Side-chain substitutions in a minibinder against a CoiA family protein

The starting design is a 63-residue minibinder modelled against a competence protein of the CoiA family from Clostridium perfringens, possibly just one domain of it.

Starting design: MKITLEEAFEIAIKQNGAVEITDKGVYIISPDGSKITPYELEDDKDDNKVYSFLNKNGKFKRR

Target: METCNYKGEVICTYDITNNNYALNYELRKEWRIAGKNSELKCPECGLEVVLKVNDPRKKVSHFAHKISDIKCNYNNEDARESEEHKKGKMILYNYFKEIYSSANLRINHRFNNKRRTDIFIEFKSGEKLAIEYQRLGLDIIPWKERQEEYDKLGVKVMWILQGNEECLKEKSKQIEFSFLSKLCLMSVIS

Here is the predicted structure of the unmutated complex.
Amino acid sequence: METCNYKGEVICTYDITNNNYALNYELRKEWRIAGKNSELKCPECGLEVVLKVNDPRKKVSHFAHKISDIKCNYNNEDARESEEHKKGKMILYNYFKEIYSSANLRINHRFNNKRRTDIFIEFKSGEKLAIEYQRLGLDIIPWKERQEEYDKLGVKVMWILQGNEECLKEKSKQIEFSFLSKLCLMSVIS
Amino acid sequence: MKITLEEAFEIAIKQNGAVEITDKGVYIISPDGSKITPYELEDDKDDNKVYSFLNKNGKFKRR
């Protein structure tokens, strides 16, 4: 769980280290104290969370519920997300935070329609961008449906697809879908 | 053809499209699903953490 509520703001553990994995000691100190003072809350259930700092090359830092074994949707979503996906998302977050330094960036942003996006960017202009990070060969991307959903939200979308031939050979029951889905779509449209 | 990663993202954002990052280069994918011929990254001298991580799916290229 890489986000929590702190004094009316959403905070993200990706901010505790920079793109070179250097630790922000002042921020870690502040957020550890906030956890001790019951000021960090789960964005889903509202219960207390505490900061767990890790070496991000091994495991991304996270917020954990203070009381273990609680039933919370945040835990369920976190359990379904691979560590490799979390690391890639953190690398992308740091990249976009640097190039869009005046914009407001959030991770795991949930829209009113319950859709959760990996990275959400609000520019000073008011323009909104969702970034969807997908590891190739793991999921199917329904282009038309997703585009229509984001259009209704007034949000632009960019997909970032991670692919290479080694990944395709190891885990790919879904590569055939990607190619075949495009061929099927082309056949239907013509 | 060469492109920076920032340029590839800007093109994809304008089109509501996608960027595919592979060990063969960067593809820009249109909303209709068409791919453009892969670009080589222009700035190989940078240790671009985004490209290095995403082109390998967390693994190194085979040597």

The binder's first strand pairs, backbone to backbone, with the target strand bearing Trp159 and Leu161. Its first helix lies against the target's Tyr95, Phe96 and Met158, and its second against the target helix carrying Glu84 through Tyr95. All structures and binding effects here, however believable, come from computation and not from measurement.

Every substitution is in the binder. Each variant is made from the running best, initially the starting design, and compared with it.

Problem: Phe9 rests against the target's Tyr95, Phe96, Met158 and Ile160, and Phe53 against its Glu84, Lys87, Gly88 and Ile91. What does Phe9Tyr/Phe53Ala do?

Solution: The pair is predicted to be severely damaging, and no reliable binding arrangement emerges. Adding a hydroxyl in one largely nonpolar patch and removing a ring from another could both be costly.

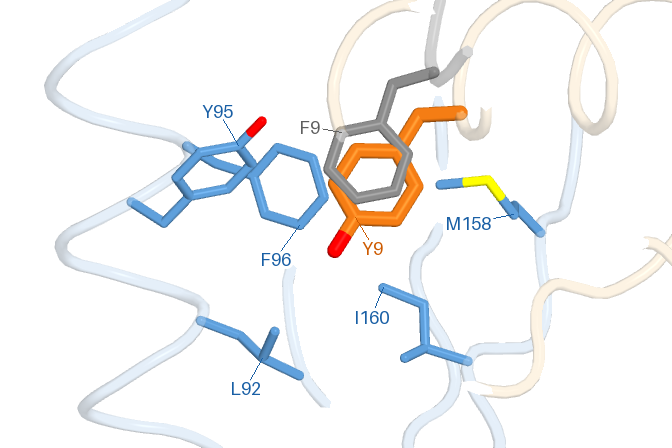
Phe9Tyr beside the target's Tyr95, Phe96, Met158 and Ile160, with the old side chain gray, the new one orange and target residues blue. Throughout, dashed lines are the polar contacts of just the one model drawn; only those that persist from model to model count as bonds in the text.

Problem: Ser30 and Arg62 are loop residues without lasting target contacts. How does Ser30Ile/Arg62Lys fare?

Solution: It underperforms badly in silico, with no dependable placement on the target. The contacts do not explain why.

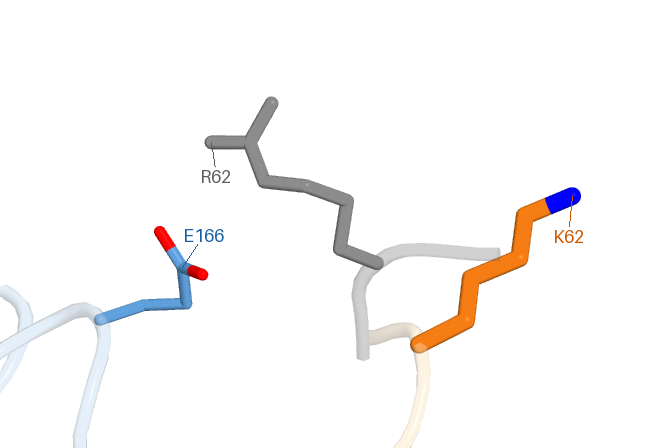
Arg62Lys near the target's Glu166, with the variant overlaid on the earlier pose.

Problem: Pro31 has no steady partner, while Leu54 touches the target's Tyr133 and Gln162. What follows from Pro31Lys/Leu54Phe?

Solution: This variant is expected to enhance affinity and becomes the running best. In a shifted pose, Lys31 forms a salt bridge with the target's Asp151, while Phe54 keeps leucine's neighbors and also reaches Leu92 and Ile160. Charge pairing and fuller nonpolar packing may both help, but their contributions cannot be separated.

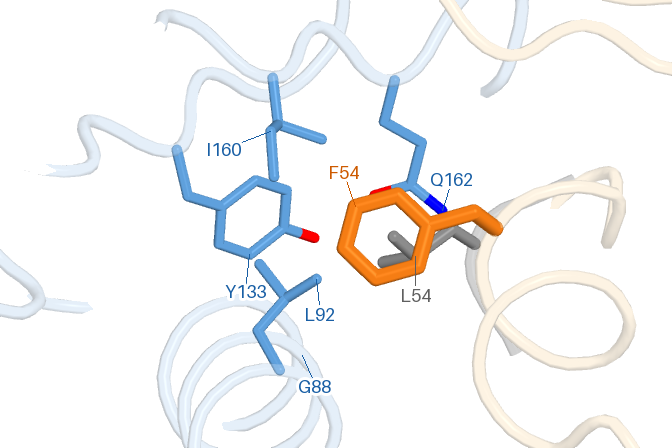
Leu54Phe among the target's Leu92, Tyr133, Ile160 and Gln162.

Problem: Ser30 now grazes the target's Trp143, and Phe53 lies on its Lys87, Gly88 and Ile91. What is the effect of Ser30Glu/Phe53Met?

Solution: The change is computed to be highly unfavorable, leaving the binding arrangement uncertain. Flexible methionine may replace a flat ring poorly, although the new charge at position 30 could also be responsible.

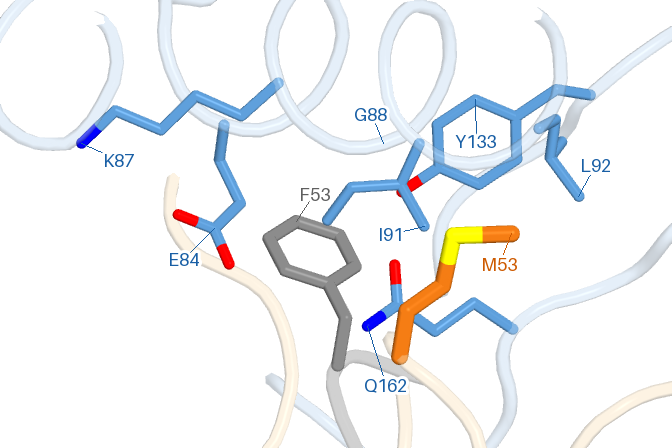
Phe53Met near the target's Lys87, Gly88 and Ile91, with the variant overlaid on the earlier pose.

Problem: Ala12 touches the target's Met158, and Phe53 covers its Lys87, Gly88 and Ile91. How does Ala12Val/Phe53Tyr compare?

Solution: It is predicted to be strongly deleterious. The binder shifts, and although Val12 still meets Met158, Tyr53 only brushes the target's Glu84. Either valine's extra bulk or tyrosine's hydroxyl may unsettle the fit.

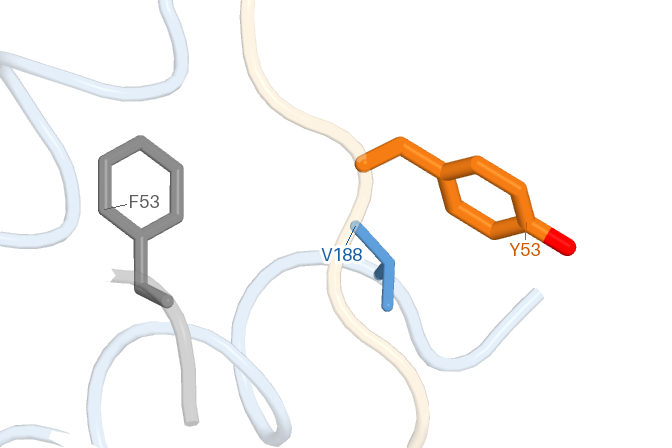
Phe53Tyr with the target's Val188, the old binder overlaid on the new pose.

Problem: Asp46 sits in a loop with no persistent target contact. What does Asp46Thr do?

Solution: The substitution is predicted to be advantageous and joins the running best. Thr46 has no steady partner either, so the contacts leave the gain unexplained. An effect on the loop's shape or the binder's charge is possible.

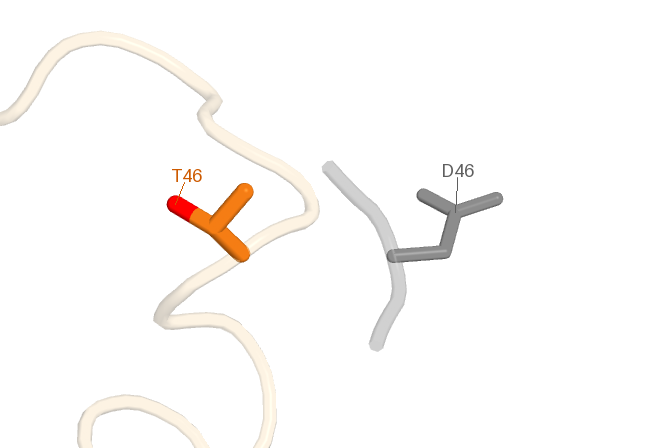
Asp46Thr, with the old binder overlaid on the new pose and no target residue near enough to draw.

Problem: Lys24 forms a salt bridge with the target's Glu165, while Asn57 currently lacks a steady contact. What happens with Lys24Asp/Asn57Glu?

Solution: The pair is expected to reduce affinity sharply. Asp24 loses the bridge, and Glu57 only skims the target's Glu84, Arg135 and Gln162. Reversing the charge opposite Glu165 is a plausible cause, and a new bridge from the binder's Glu20 to the target's Lys171 does not compensate.

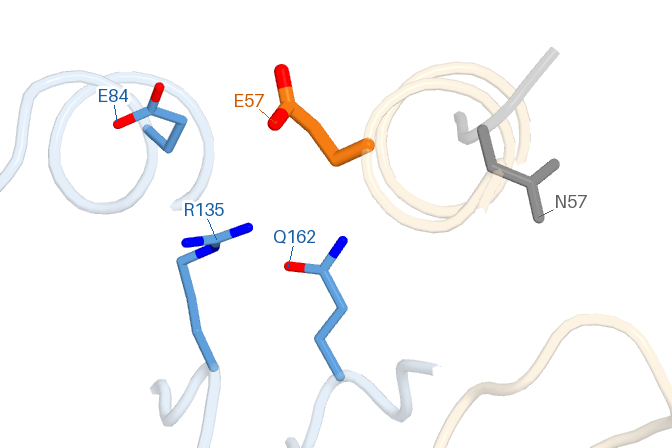
Asn57Glu near the target's Glu84, Arg135 and Gln162, with the old binder overlaid on the new pose.

Problem: Phe9 sits among the target's Tyr95, Phe96, Met158 and Ile160, and Phe54 among its Leu92, Tyr133, Ile160 and Gln162. How does Phe9Tyr/Phe54His fare?

Solution: This variant underperforms by a wide margin in silico. The pose shifts, but Tyr9 keeps the same neighbors. His54 hydrogen bonds to Gln162 and gives up the nonpolar packing, probably a poor exchange, though Tyr9 may share the blame.

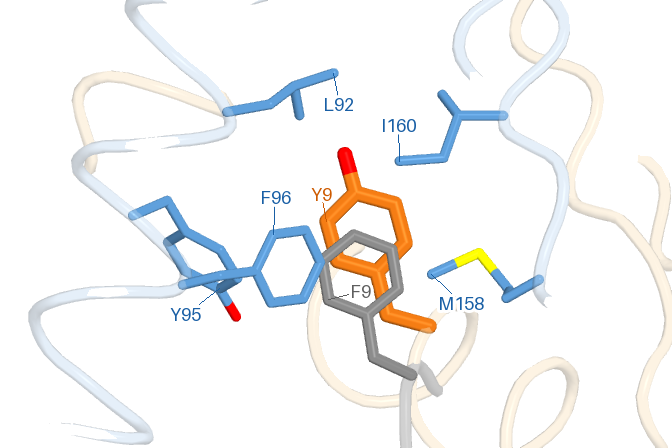
Phe9Tyr among the target's Leu92, Tyr95, Phe96, Met158 and Ile160.

Problem: Glu6 contacts the target's Tyr95 and Ile99, Asp23 lies close to its like-charged Glu165, Asp32 grazes its Trp143, and Phe54 meets its Leu92, Tyr133, Ile160 and Gln162. What does Glu6Asp/Asp23Arg/Asp32Ser/Phe54Met do?

Solution: The set is computed to be unfavorable. Asp6 loses Ile99 and Met54 loses Ile160. Arg23 removes the charge repulsion but hardly reaches Glu165, and Ser32 still only grazes Trp143. The thinner nonpolar packing may outweigh any electrostatic relief.

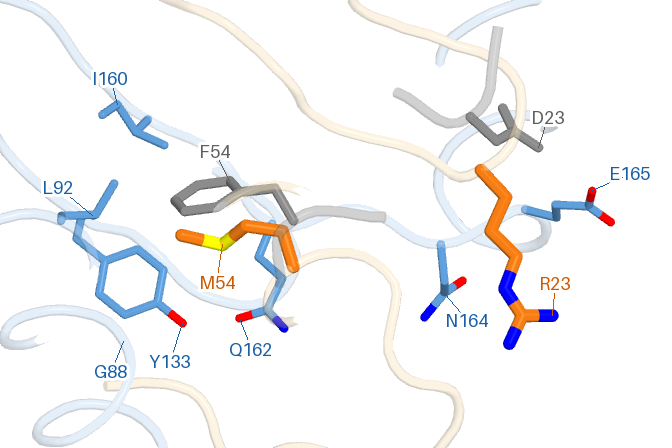
Phe54Met and Asp23Arg with the target's Leu92, Tyr133, Ile160, Gln162 and Glu165.

Problem: Glu20 touches the target's Leu161, and Lys49 rests on its Asn19, hydrogen bonding to that backbone. Pro38 and Asp47 have no steady partners. What follows from Glu20Leu/Pro38Lys/Asp47Glu/Lys49Asn?

Solution: The combination is predicted to be beneficial, and all of it passes into the running best. Leu20 spreads across the target's Leu161, Gln162, Gly163, Glu165 and Leu168. Asn49 keeps the hydrogen bond, while Lys38 and Glu47 make no lasting contact. The binder's Ile36 now reaches Leu168, though its Ile21 loses backbone bonds to the target. Trading an acid for leucine between nonpolar groups and Glu165 is the likeliest benefit, but it is not tested alone.

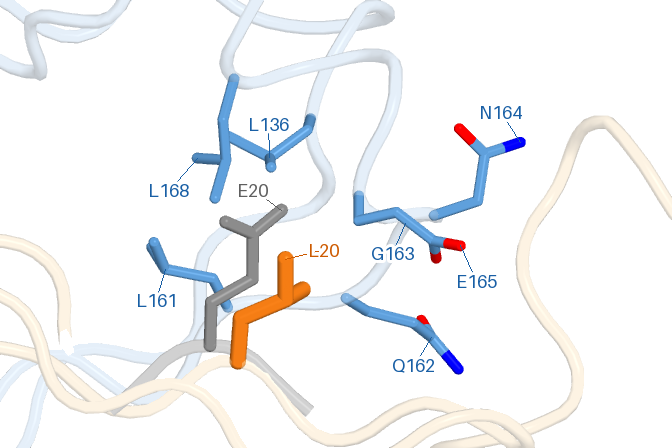
Glu20Leu beside the target's Leu161, Gly163, Glu165 and Leu168.

Problem: Leu20 and Ile36 both touch the target's Leu168, Lys24 pairs with its Glu165, and Phe54 nestles by its Leu92, Tyr133 and Ile160. How does Leu20Ile/Lys24Tyr/Ile36Gln/Phe54Gln compare?

Solution: It is expected to reduce affinity greatly. The binder moves, taking Ile20 to the target's Met158, Phe179 and Leu183, Tyr24 to Met186, and Gln36 to Phe179. Gln54 has no steady contact. Removing a salt bridge while making nonpolar anchors polar probably undermines the earlier pose.

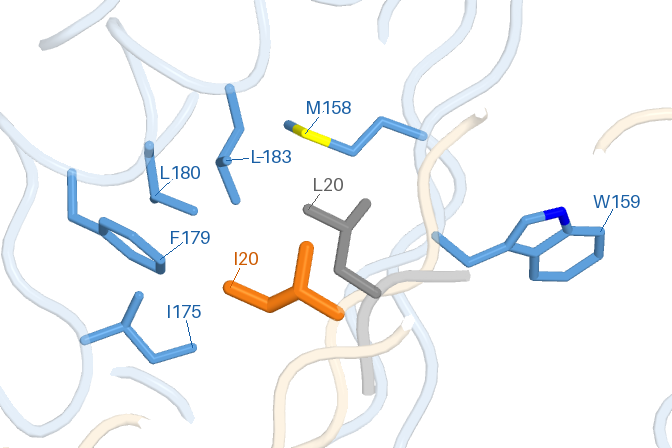
Leu20Ile near the target's Met158, Phe179 and Leu183, with the old binder overlaid on the new pose.

Problem: Lys2, near the start of the chain, makes no lasting target contact. What is the effect of Lys2Glu?

Solution: This charge reversal is predicted to be very damaging. Glu2 also stays clear of the target, yet the pose shifts. The binder's Ile21 regains its backbone bonds, while its Ile13, Asn16 and Ala18 lose contacts. Nothing local accounts for so large an effect.

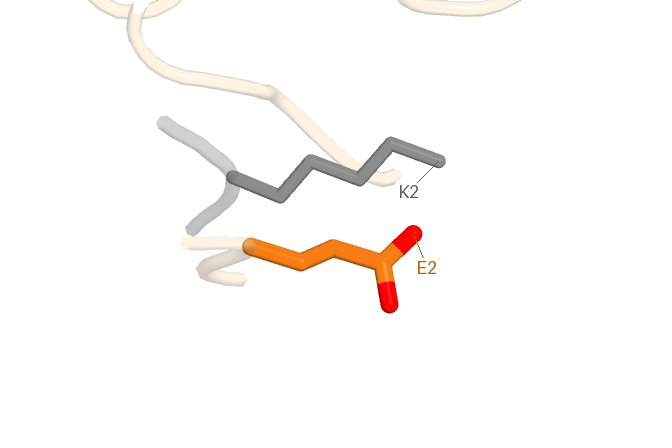
Lys2Glu, with no target residue close enough to draw.

Problem: Glu6 brushes the target's Tyr95, Phe9 occupies the patch around its Phe96, Ile13 touches its Leu129 and Met158, and Phe53 lies over its Gly88 and Ile91. What does Glu6Ile/Phe9Tyr/Ile13Glu/Phe53Leu do?

Solution: The result is computed to be strongly unfavorable. In a shifted pose, Ile6 reaches the target's Phe96 and Tyr100, but Tyr9 retains only Met158. Glu13 trades nonpolar packing for a salt bridge to the target's Lys156, and Leu53 loses Glu84 and Lys87. The new contacts seem unable to replace the lost packing.

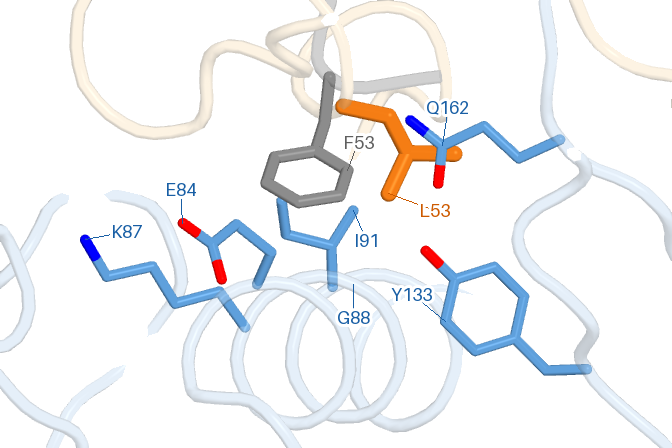
Phe53Leu beside the target's Glu84, Lys87, Gly88, Ile91 and Gln162.

Problem: Ile29 rests on the target's Leu168 and Phe177, and Ile36 also meets Leu168. How does Ile29Lys/Ile36Ala fare?

Solution: The pair is predicted to be highly deleterious. Lys29 contacts the target's Leu183 instead, and Ala36 only skims Leu183 and Ser187. A charged side chain and a very small one are probably poor covers for the nonpolar surface the isoleucines shared.

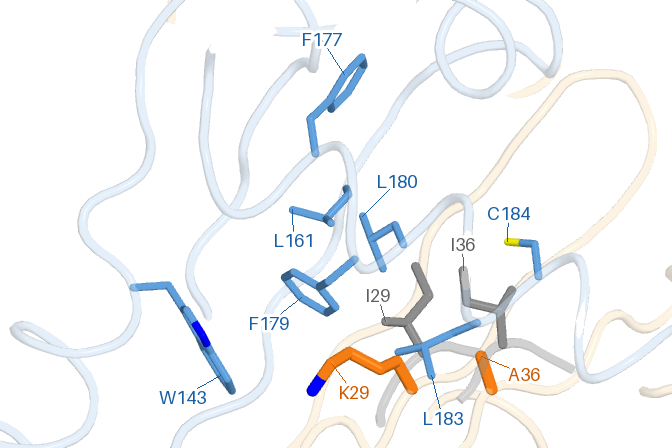
Ile29Lys and Ile36Ala with the target's Leu161, Phe177, Phe179 and Leu183.

Problem: Glu6 makes only glancing contact with the target's Tyr95. What happens with Glu6Arg?

Solution: The substitution is predicted to be neutral, and the running best keeps Glu6. Arg6 lightly touches the target's Tyr95 and Ile99. This position seems peripheral enough to accept either charge.

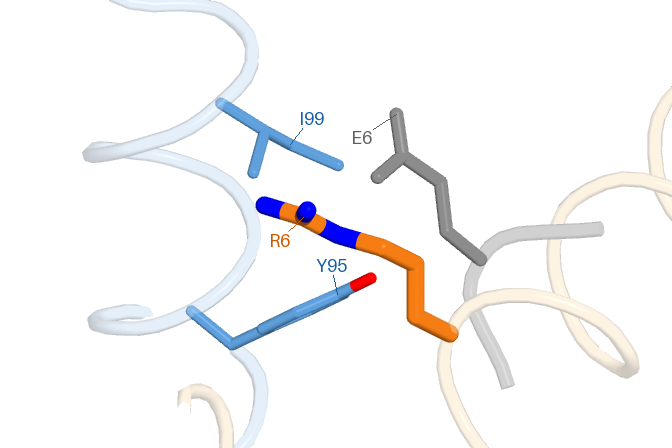
Glu6Arg next to the target's Tyr95 and Ile99.

Problem: Phe9 contacts the target's Tyr95, Phe96, Met158 and Ile160, while Asn57 touches its Gly163. What follows from Phe9Leu/Asn57Arg?

Solution: This variant is expected to reduce affinity substantially. Leu9 no longer reaches Phe96, and Arg57 finds no steady partner. Leucine may underfill the space the ring occupied, but the change at position 57 could matter too.

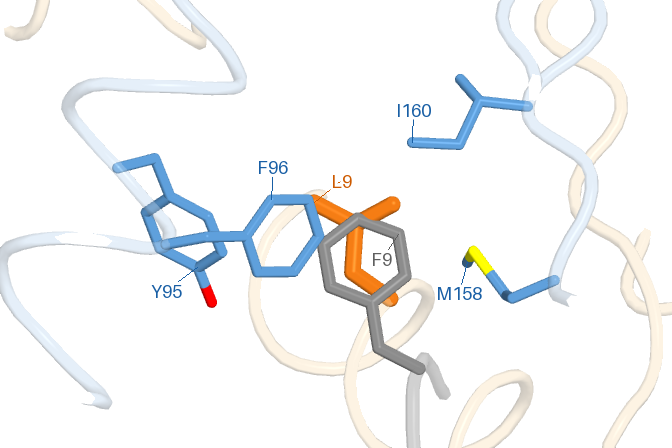
Phe9Leu among the target's Tyr95, Phe96, Met158 and Ile160.

Problem: Phe53 lies against the target's Glu84, Lys87, Gly88 and Ile91, and its backbone hydrogen bonds to Gln162. What does Phe53Asp do?

Solution: It underperforms markedly in silico. The pose shifts, and Asp53 only grazes the target's Asn19, Tyr21 and Ile91. This lone substitution shows that the position matters in the model, probably because a broad ring covers the helix surface at Gly88 as a short acid cannot.

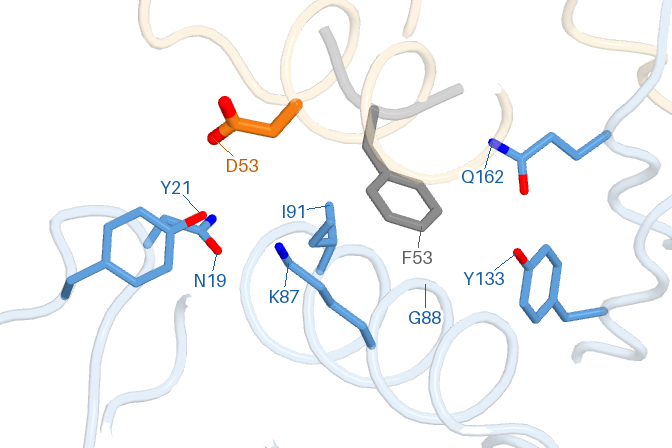
Phe53Asp with the target's Asn19, Tyr21, Gly88 and Ile91.

The overall best design carries Glu20Leu/Pro31Lys/Pro38Lys/Asp46Thr/Asp47Glu/Lys49Asn/Leu54Phe. It far outperforms the starting design in silico, and its interface is predicted with confidence.

Final design: MKITLEEAFEIAIKQNGAVLITDKGVYIISKDGSKITKYELEDDKTENNVYSFFNKNGKFKRR

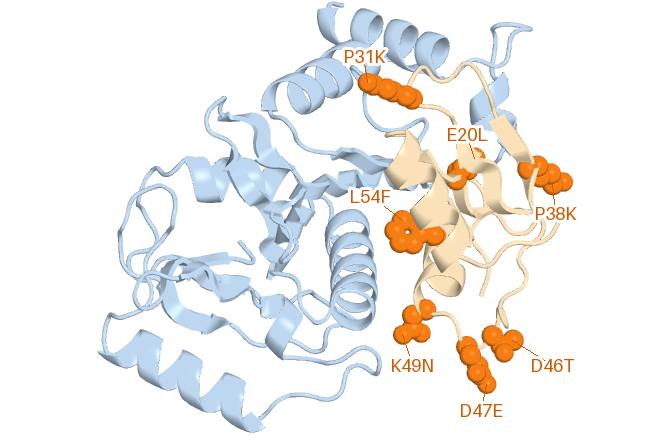
The whole final complex, with the target pale blue, the binder pale orange and side chains that differ from the start as orange spheres.

The predictions favor a binder that pairs Gly17 and Val19 with the target's strand at Trp159 and Leu161 and flanks that pairing with nonpolar side chains. They favor phenylalanine at binder position 9, against the target's Tyr95, Phe96 and Met158; at 53, over its Gly88 and Ile91; and at 54, by its Leu92, Tyr133 and Ile160. Aliphatic side chains suit position 13, by the target's Leu129 and Met158, and positions 20, 29 and 36, around its Leu168. Lysines at 24 and 31 complement the target's Glu165 and Asp151. Most of these preferences are inferred from combined substitutions, with Phe53 the only one tested alone.

The predictions argue against shrinking these anchors or making them polar, even in return for a hydrogen bond or salt bridge, and against an acid at position 24. Position 6 appears to tolerate either charge. Positions away from the interface still need checking, since the models favor threonine at 46 and strongly disfavor glutamate at 2 for reasons the contacts do not reveal.